# Reading the interface between a minibinder and HPr

The surface that this binder covers on the phosphocarrier protein HPr from Secundilactobacillus is a short helix with exposed leucine and methionine side chains, bordered by a strand and several loops. The binder is a helical miniprotein of 91 residues.

Target sequence: MVSTTVKVIASEGLTGDKVNQLTNELAKYDFTITLAYNGTKTNANSSLGVMSLGVPSGAEIEIGVEGTTEQLESAVQTLIDHQVVAKL

Starting binder: SLPALIAEILKLVQEQKYDEADRLAQEVLKNVDSFKPYSSIRALRKFYILKRTLLSIAEFVQMILSEDYPLEEIQRAVRRYRLGLRDIVNQ

Binder helices 3 and 4 and the loop between them face target Leu48, Met51 and Ser52. Each variant is made from the running best, initially the starting binder, and compared with it. All structures and binding outcomes here are computed predictions, untested by experiment.

## 1. Tyr81 to Phe

Let's talk about Tyr81 to Phe, which is predicted to hurt binding severely. Tyr81, on binder helix 4, rests against target Ser52, and with Phe the binder has no reliable placement. Only a hydroxyl is removed, suggesting that this group matters, although the contacts do not show why.

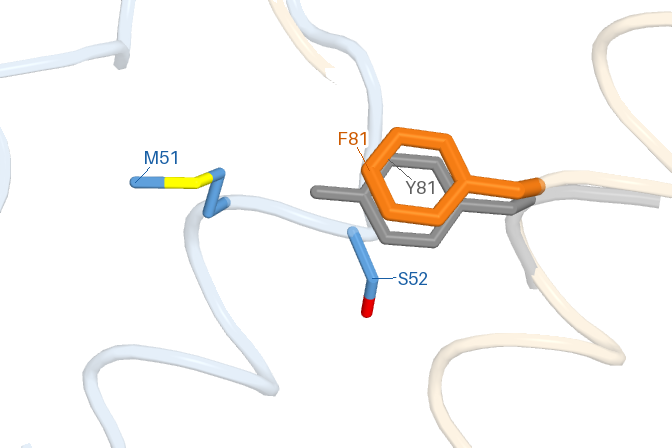
Tyr81 to Phe, with the old side chain in gray, the new one in orange, and target Met51 and Ser52 in blue. Throughout, dashed lines are the polar contacts of just the one model drawn; the text follows the consensus of the predictions, so the two can differ.

## 2. Tyr69 to Thr

The modelled interaction between the target and the Tyr69 to Thr variant suffers greatly. From the binder loop, Tyr69 lies against target Leu48. With Thr, no convincing complex forms, perhaps because a short, branched side chain cannot cover the leucine as a broad ring does.

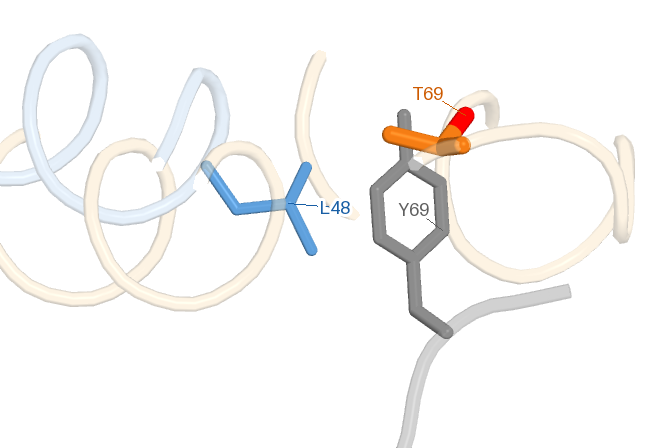
Tyr69 to Thr beside target Leu48, with the variant laid onto the earlier pose.

## 3. Arg52 to His and Glu73 to Asn

Predicted engagement of the target by the variant combining Arg52 to His and Glu73 to Asn wanes sharply. Binder Arg52 has no stable target contact beforehand, while Glu73 hydrogen-bonds to target Ser46 and touches Leu48. The variant's placement is uncertain, and neither edit can be blamed alone.

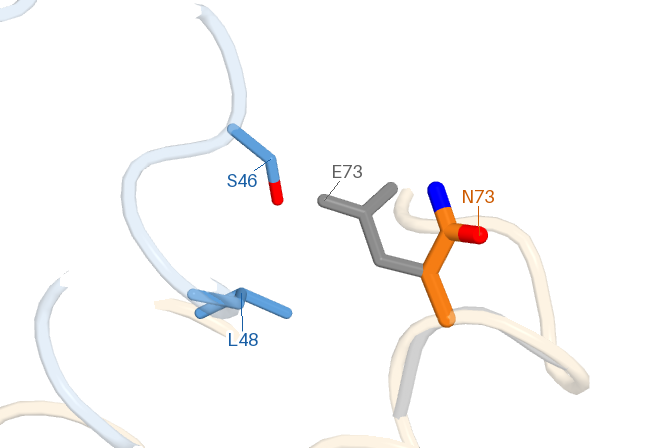
Glu73 to Asn near target Ser46 and Leu48, superimposed on the earlier pose.

## 4. Ile74 to Tyr and Arg80 to Val

Consider Ile74 to Tyr with Arg80 to Val, a pair expected to hurt binding badly. On helix 4, Ile74 grazes target Leu48, while Arg80 meets Thr40 and hydrogen-bonds to Ser52 and the Lys41 backbone. No dependable pose remains. Crowding by Tyr or the loss of polar contacts with Val could each be responsible.

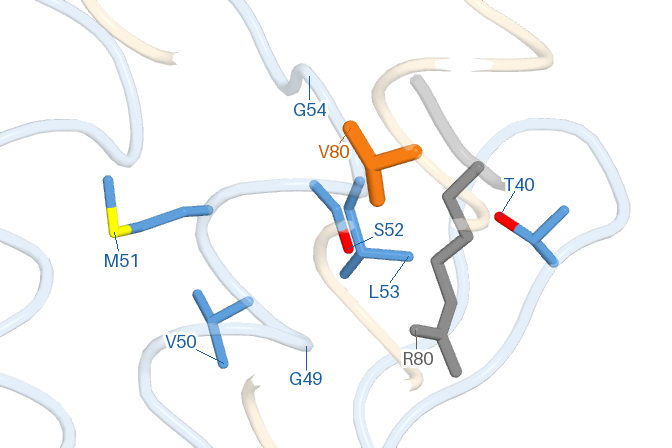
Arg80 to Val, overlaid on the earlier pose, with target Thr40 and Gly49 through Gly54.

## 5. Leu83 to Lys

The computed interaction with the Leu83 to Lys variant is essentially unaffected. Leu83, on helix 4, only brushes target Thr40, whereas Lys hydrogen-bonds to the backbone of target Asn38. A peripheral bond competes with water and may therefore add little. The starting binder remains the running best.

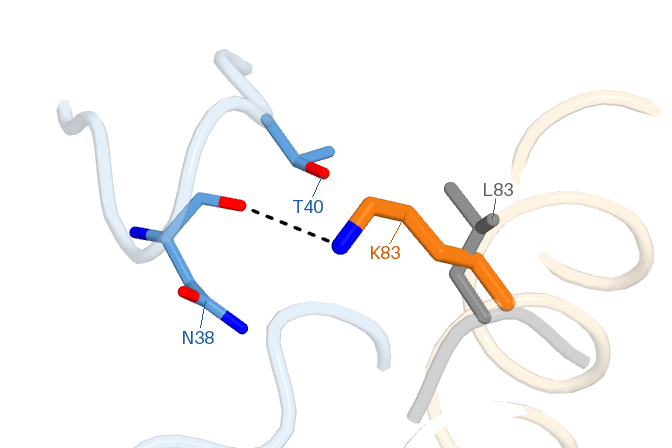
Leu83 to Lys beside target Asn38 and Thr40.

## 6. Arg76 to Glu

Predicted engagement by the Arg76 to Glu variant intensifies. Neither side chain holds a steady target contact from this helix 4 position, and binder Arg80 loses its packing against target Thr40, so the contacts do not explain the gain. Reversing a charge may ease repulsion along this arginine-rich helix. Glu76 is carried forward.

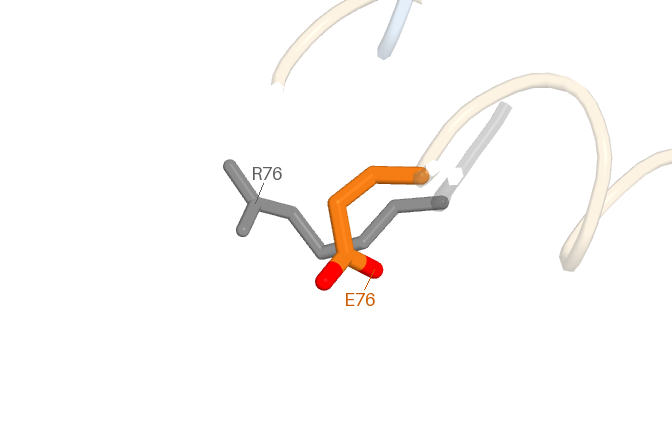
Arg76 to Glu, with no target residue near enough to draw.

## 7. Arg80 to Asn

Let's turn to Arg80 to Asn, which is predicted to help binding greatly. In the running best, Arg80 hydrogen-bonds to target Thr42 and the Lys41 backbone and lies against Thr42 and Ser52. Asn instead nestles against Thr40 and Ser52, hydrogen-bonding to the latter.

Nearby, binder Glu76 gains a hydrogen bond to target Thr42, and Glu73 adds packing against Ser46 and a bond to the Leu48 backbone. The shorter polar side chain may let helix 4 settle more snugly. Asn80 joins Glu76 in the running best.

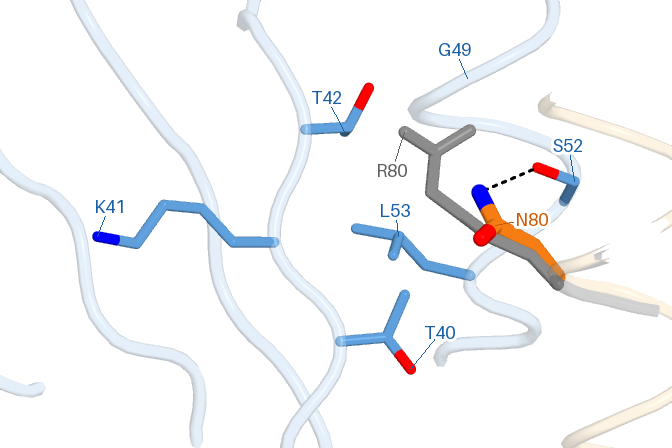
Arg80 to Asn among target residues including Thr40, Lys41, Thr42 and Ser52.

## 8. Glu73 to Leu

The modelled interaction with the Glu73 to Leu variant is about the same. Glu73, on helix 4, hydrogen-bonds to target Ser46 and the Leu48 backbone, whereas Leu only skims those residues. New packing of binder Phe60 against target Met51 and of binder Ile64 against Leu48 may compensate. The running best keeps Glu73.

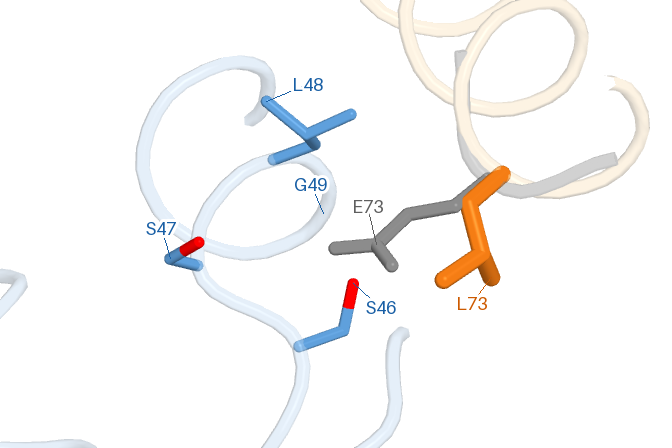
Glu73 to Leu beside target Ser46, Ser47, Leu48 and Gly49.

## 9. Met63 to Arg and Glu73 to Arg

With Met63 to Arg and Glu73 to Arg, computed engagement falls steeply. On helix 3, Arg63 retains methionine's contacts with target Leu48 and Met51 and adds hydrogen bonds to Asn20 and the Gly16 backbone. Arg73 still touches target Ser46 but trades glutamate's bonds for a bond to Asn45. Positive charge beside a hydrophobic patch may cost more than the new bonds return, though the edits are not separated.

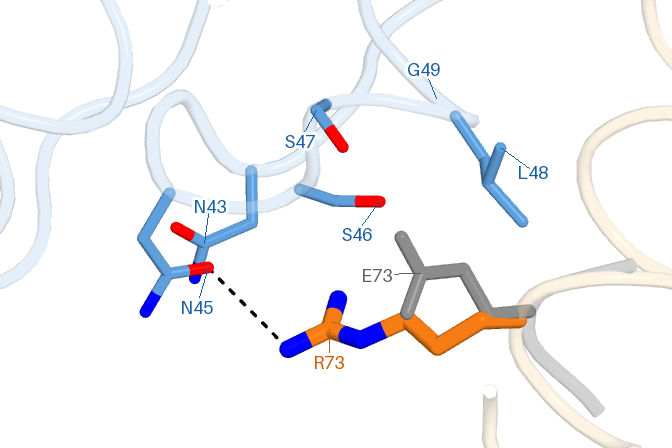
Glu73 to Arg with target residues including Asn45, Ser46 and Leu48.

## 10. Tyr69 to Asp and Glu73 to Met

Take Tyr69 to Asp with Glu73 to Met, which together hurt predicted binding severely. Asp69 still touches target Leu48, but presents a charge where there was a ring. Met73 lies against target Ser46 without glutamate's hydrogen bonds. Binder Glu76 loses its bond to Thr42, while binder Arg52 gains one to the Gly54 backbone. Aspartate beside leucine is a plausible liability, but its share is unknown.

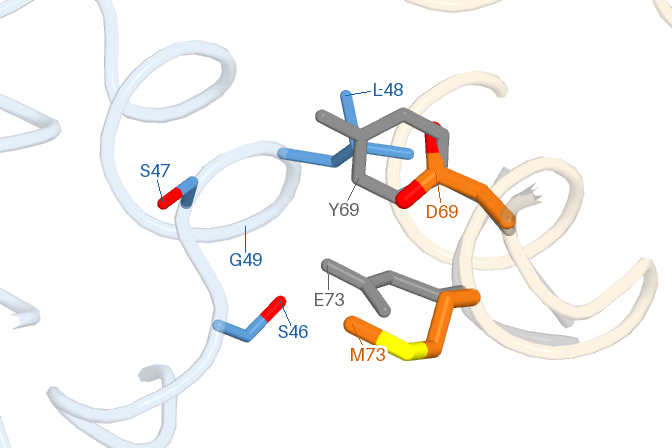
Tyr69 to Asp and Glu73 to Met with target Ser46 through Gly49.

## 11. Tyr69 to Ile

The predicted interaction with the Tyr69 to Ile variant suffers heavily. The ring that covers target Leu48 is gone, and the binder cannot be placed with confidence. Since Ile is nonpolar, hydrophobicity alone seems insufficient at this loop position.

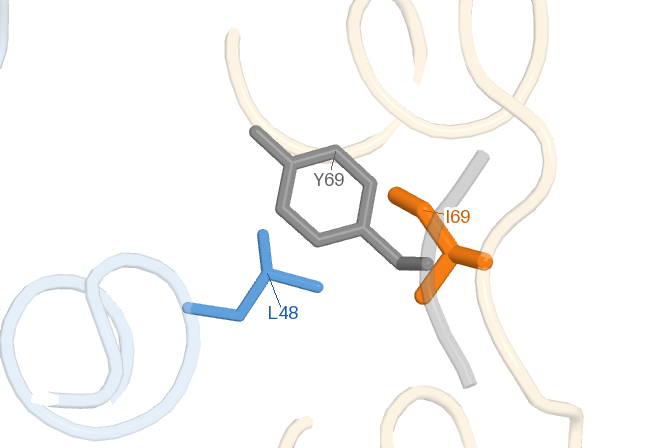
Tyr69 to Ile next to target Leu48.

## 12. Ala77 to Leu

Modelled engagement by the Ala77 to Leu variant wanes drastically. The methyl group of Ala77, on helix 4, sits directly against target Leu48, and with Leu no trustworthy pose emerges. There is probably too little room here for a larger side chain.

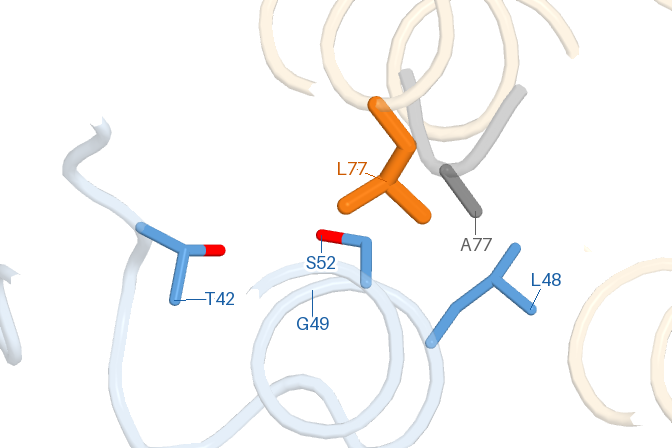
Ala77 to Leu among target Thr42, Leu48, Gly49 and Ser52.

## 13. Phe60 to Asn

Let's look at Phe60 to Asn, which is expected to hurt binding greatly. Phe60, on helix 3, presses against target Leu48. Asn keeps that contact and hydrogen-bonds to the leucine's backbone, while binder Ile64 reaches Leu48 and binder Arg52 bonds to the Gly54 backbone. These additions apparently cannot replace a large nonpolar ring.

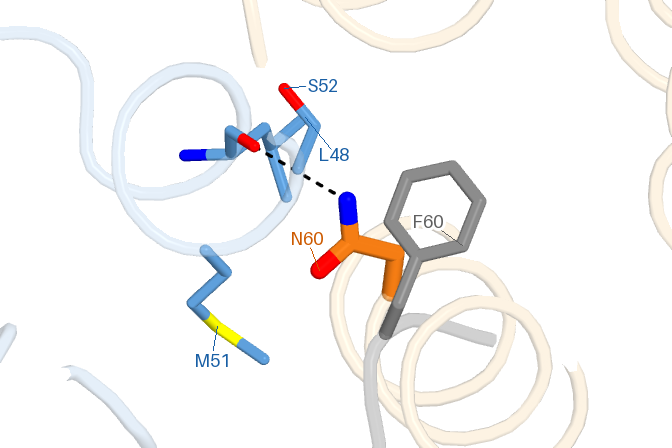
Phe60 to Asn facing target Leu48, Met51 and Ser52.

## 14. Ile49 to Lys and Leu83 to Lys

The computed interaction with the variant combining Ile49 to Lys and Leu83 to Lys benefits. Binder position 49, on helix 3, has no lasting target contact before or after. Lys83 again replaces a glancing touch on target Thr40 with a hydrogen bond to the Asn38 backbone.

Lys83 alone makes little difference in variant 5, but that binder lacks Glu76 and Asn80, so the gain could come from either lysine or both. Both enter the running best.

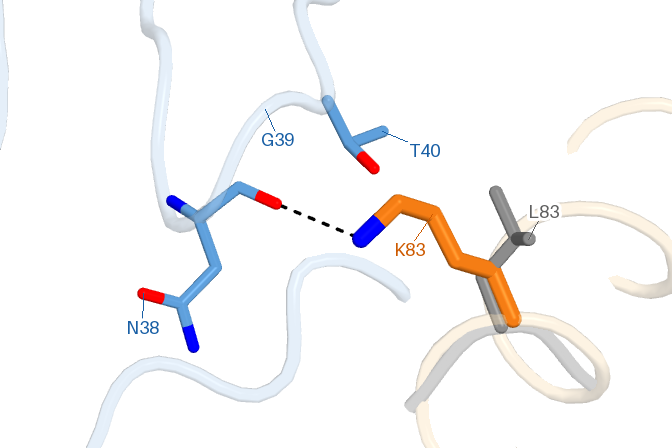
Leu83 to Lys alongside target Asn38, Gly39 and Thr40.

## 15. Tyr69 to Leu

Predicted engagement by the Tyr69 to Leu variant drops sharply. Leu still meets target Leu48, but binder Glu73 loses its contacts with Ser46 and a hydrogen bond that it makes to the Ser47 backbone in the running best. Taken with the Thr and Ile variants, this suggests that tyrosine's shape helps seat the whole region.

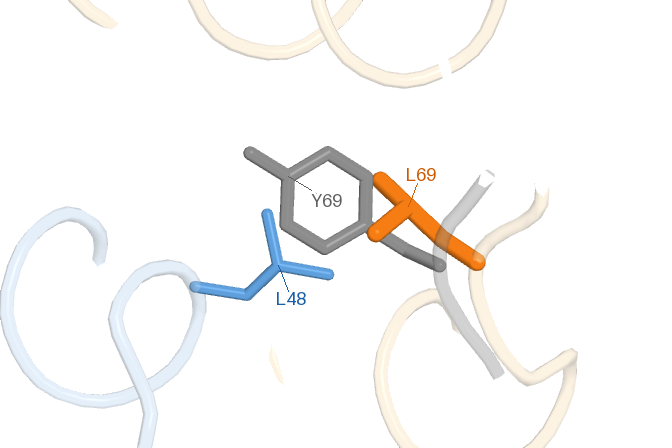
Tyr69 to Leu beside target Leu48.

## 16. Glu73 to Pro

Now consider Glu73 to Pro, which is predicted to hurt binding. The hydrogen bonds to target Ser46 and the backbones of Ser47 and Leu48 give way to faint contact with Leu48, although binder Arg52 gains a bond to the Val55 backbone. Because Leu is tolerated here without such bonds, proline's constraint on the helix backbone is the likelier cause.

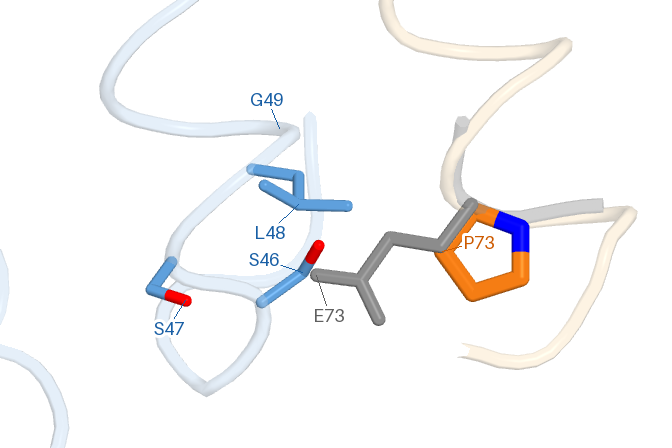
Glu73 to Pro near target Ser46 through Gly49.

## 17. Glu73 to Ala

The modelled interaction with the Glu73 to Ala variant is largely unaffected. Ala gives up the same hydrogen bonds and scarcely reaches target Leu48, and binder Met63 also loses its packing there. As with Leu, glutamate's polar network looks dispensable when its replacement suits a helix. The edit is not kept.

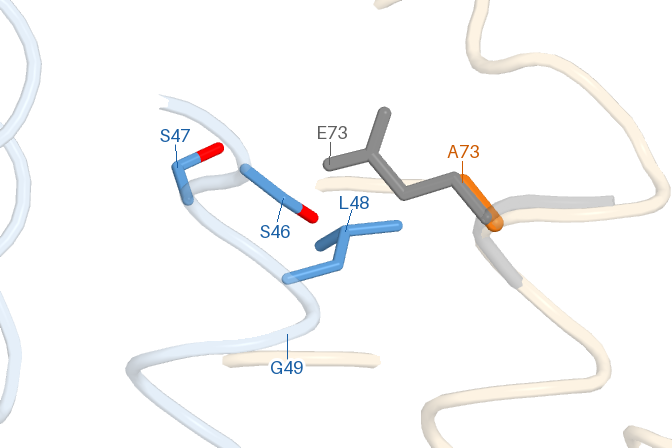
Glu73 to Ala near target Ser46 through Gly49.

## 18. Glu59 to Gln

Computed engagement by the Glu59 to Gln variant persists nearly unchanged. From helix 3, either side chain lies against target Met51 and hydrogen-bonds to the Gly16 backbone, so the negative charge seems unnecessary. The running best retains Glu59.

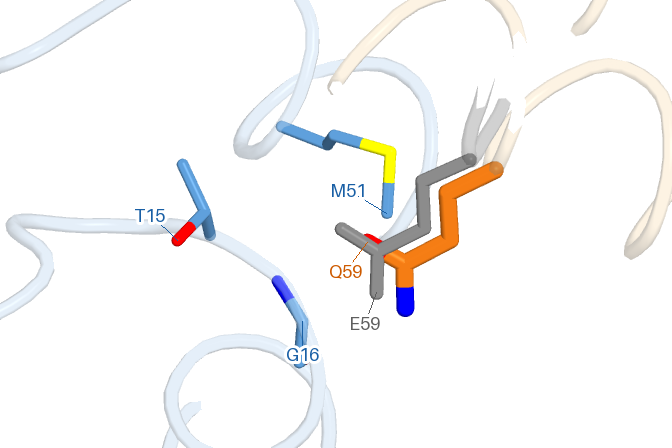
Glu59 to Gln with target Thr15, Gly16 and Met51.

## 19. Phe60 to Glu

Let's talk about Phe60 to Glu, which hurts predicted binding severely. A carboxylate replaces the ring resting on target Leu48, and the binder finds no well-defined position. As with Asn, a polar group appears poorly suited to covering this leucine.

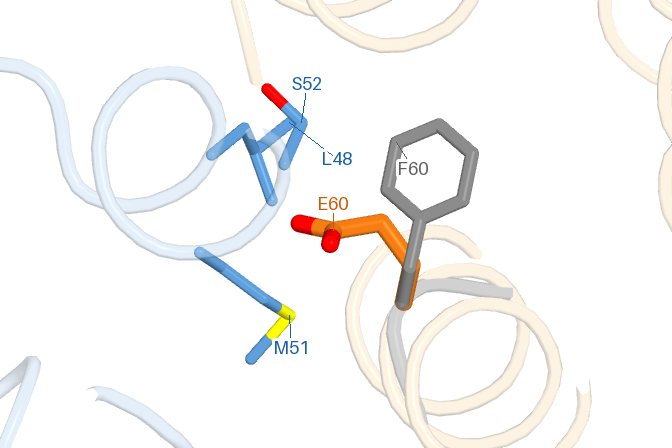
Phe60 to Glu, laid onto the earlier pose, with target Leu48, Met51 and Ser52.

## What this target wants from a binder

The overall best is variant 14, which carries Ile49 to Lys, Arg76 to Glu, Arg80 to Asn and Leu83 to Lys. Its interface is confidently modelled, and its predicted binding is far better than that of the starting binder.

Final binder: SLPALIAEILKLVQEQKYDEADRLAQEVLKNVDSFKPYSSIRALRKFYKLKRTLLSIAEFVQMILSEDYPLEEIQEAVRNYRKGLRDIVNQ

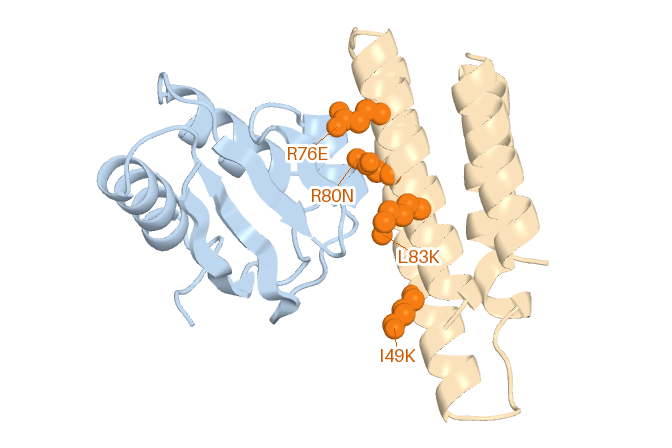
The final complex, with the target in pale blue, the binder in pale orange, and side chains that differ from the start as orange spheres.

The predictions favor a close, largely nonpolar enclosure of target Leu48, with aromatic rings at binder positions 60 and 69 and a small Ala at 77. Binder Met63 spans target Leu48 and Met51, though it is never edited alone. Against target Ser52, they favor Tyr81 with its hydroxyl and a compact, polar Asn80.

Around that core, they favor Glu76, which reaches target Thr42, and the lysines at binder positions 49 and 83 taken together. Position 59 accepts Glu or Gln, and position 73 accepts Glu, Leu or Ala.

They disfavor polar replacements for Phe60, smaller nonaromatic residues at 69, added bulk at 77 and proline at 73. On this surface, extra hydrogen bonds are not predicted to make up for poorer packing around target Leu48.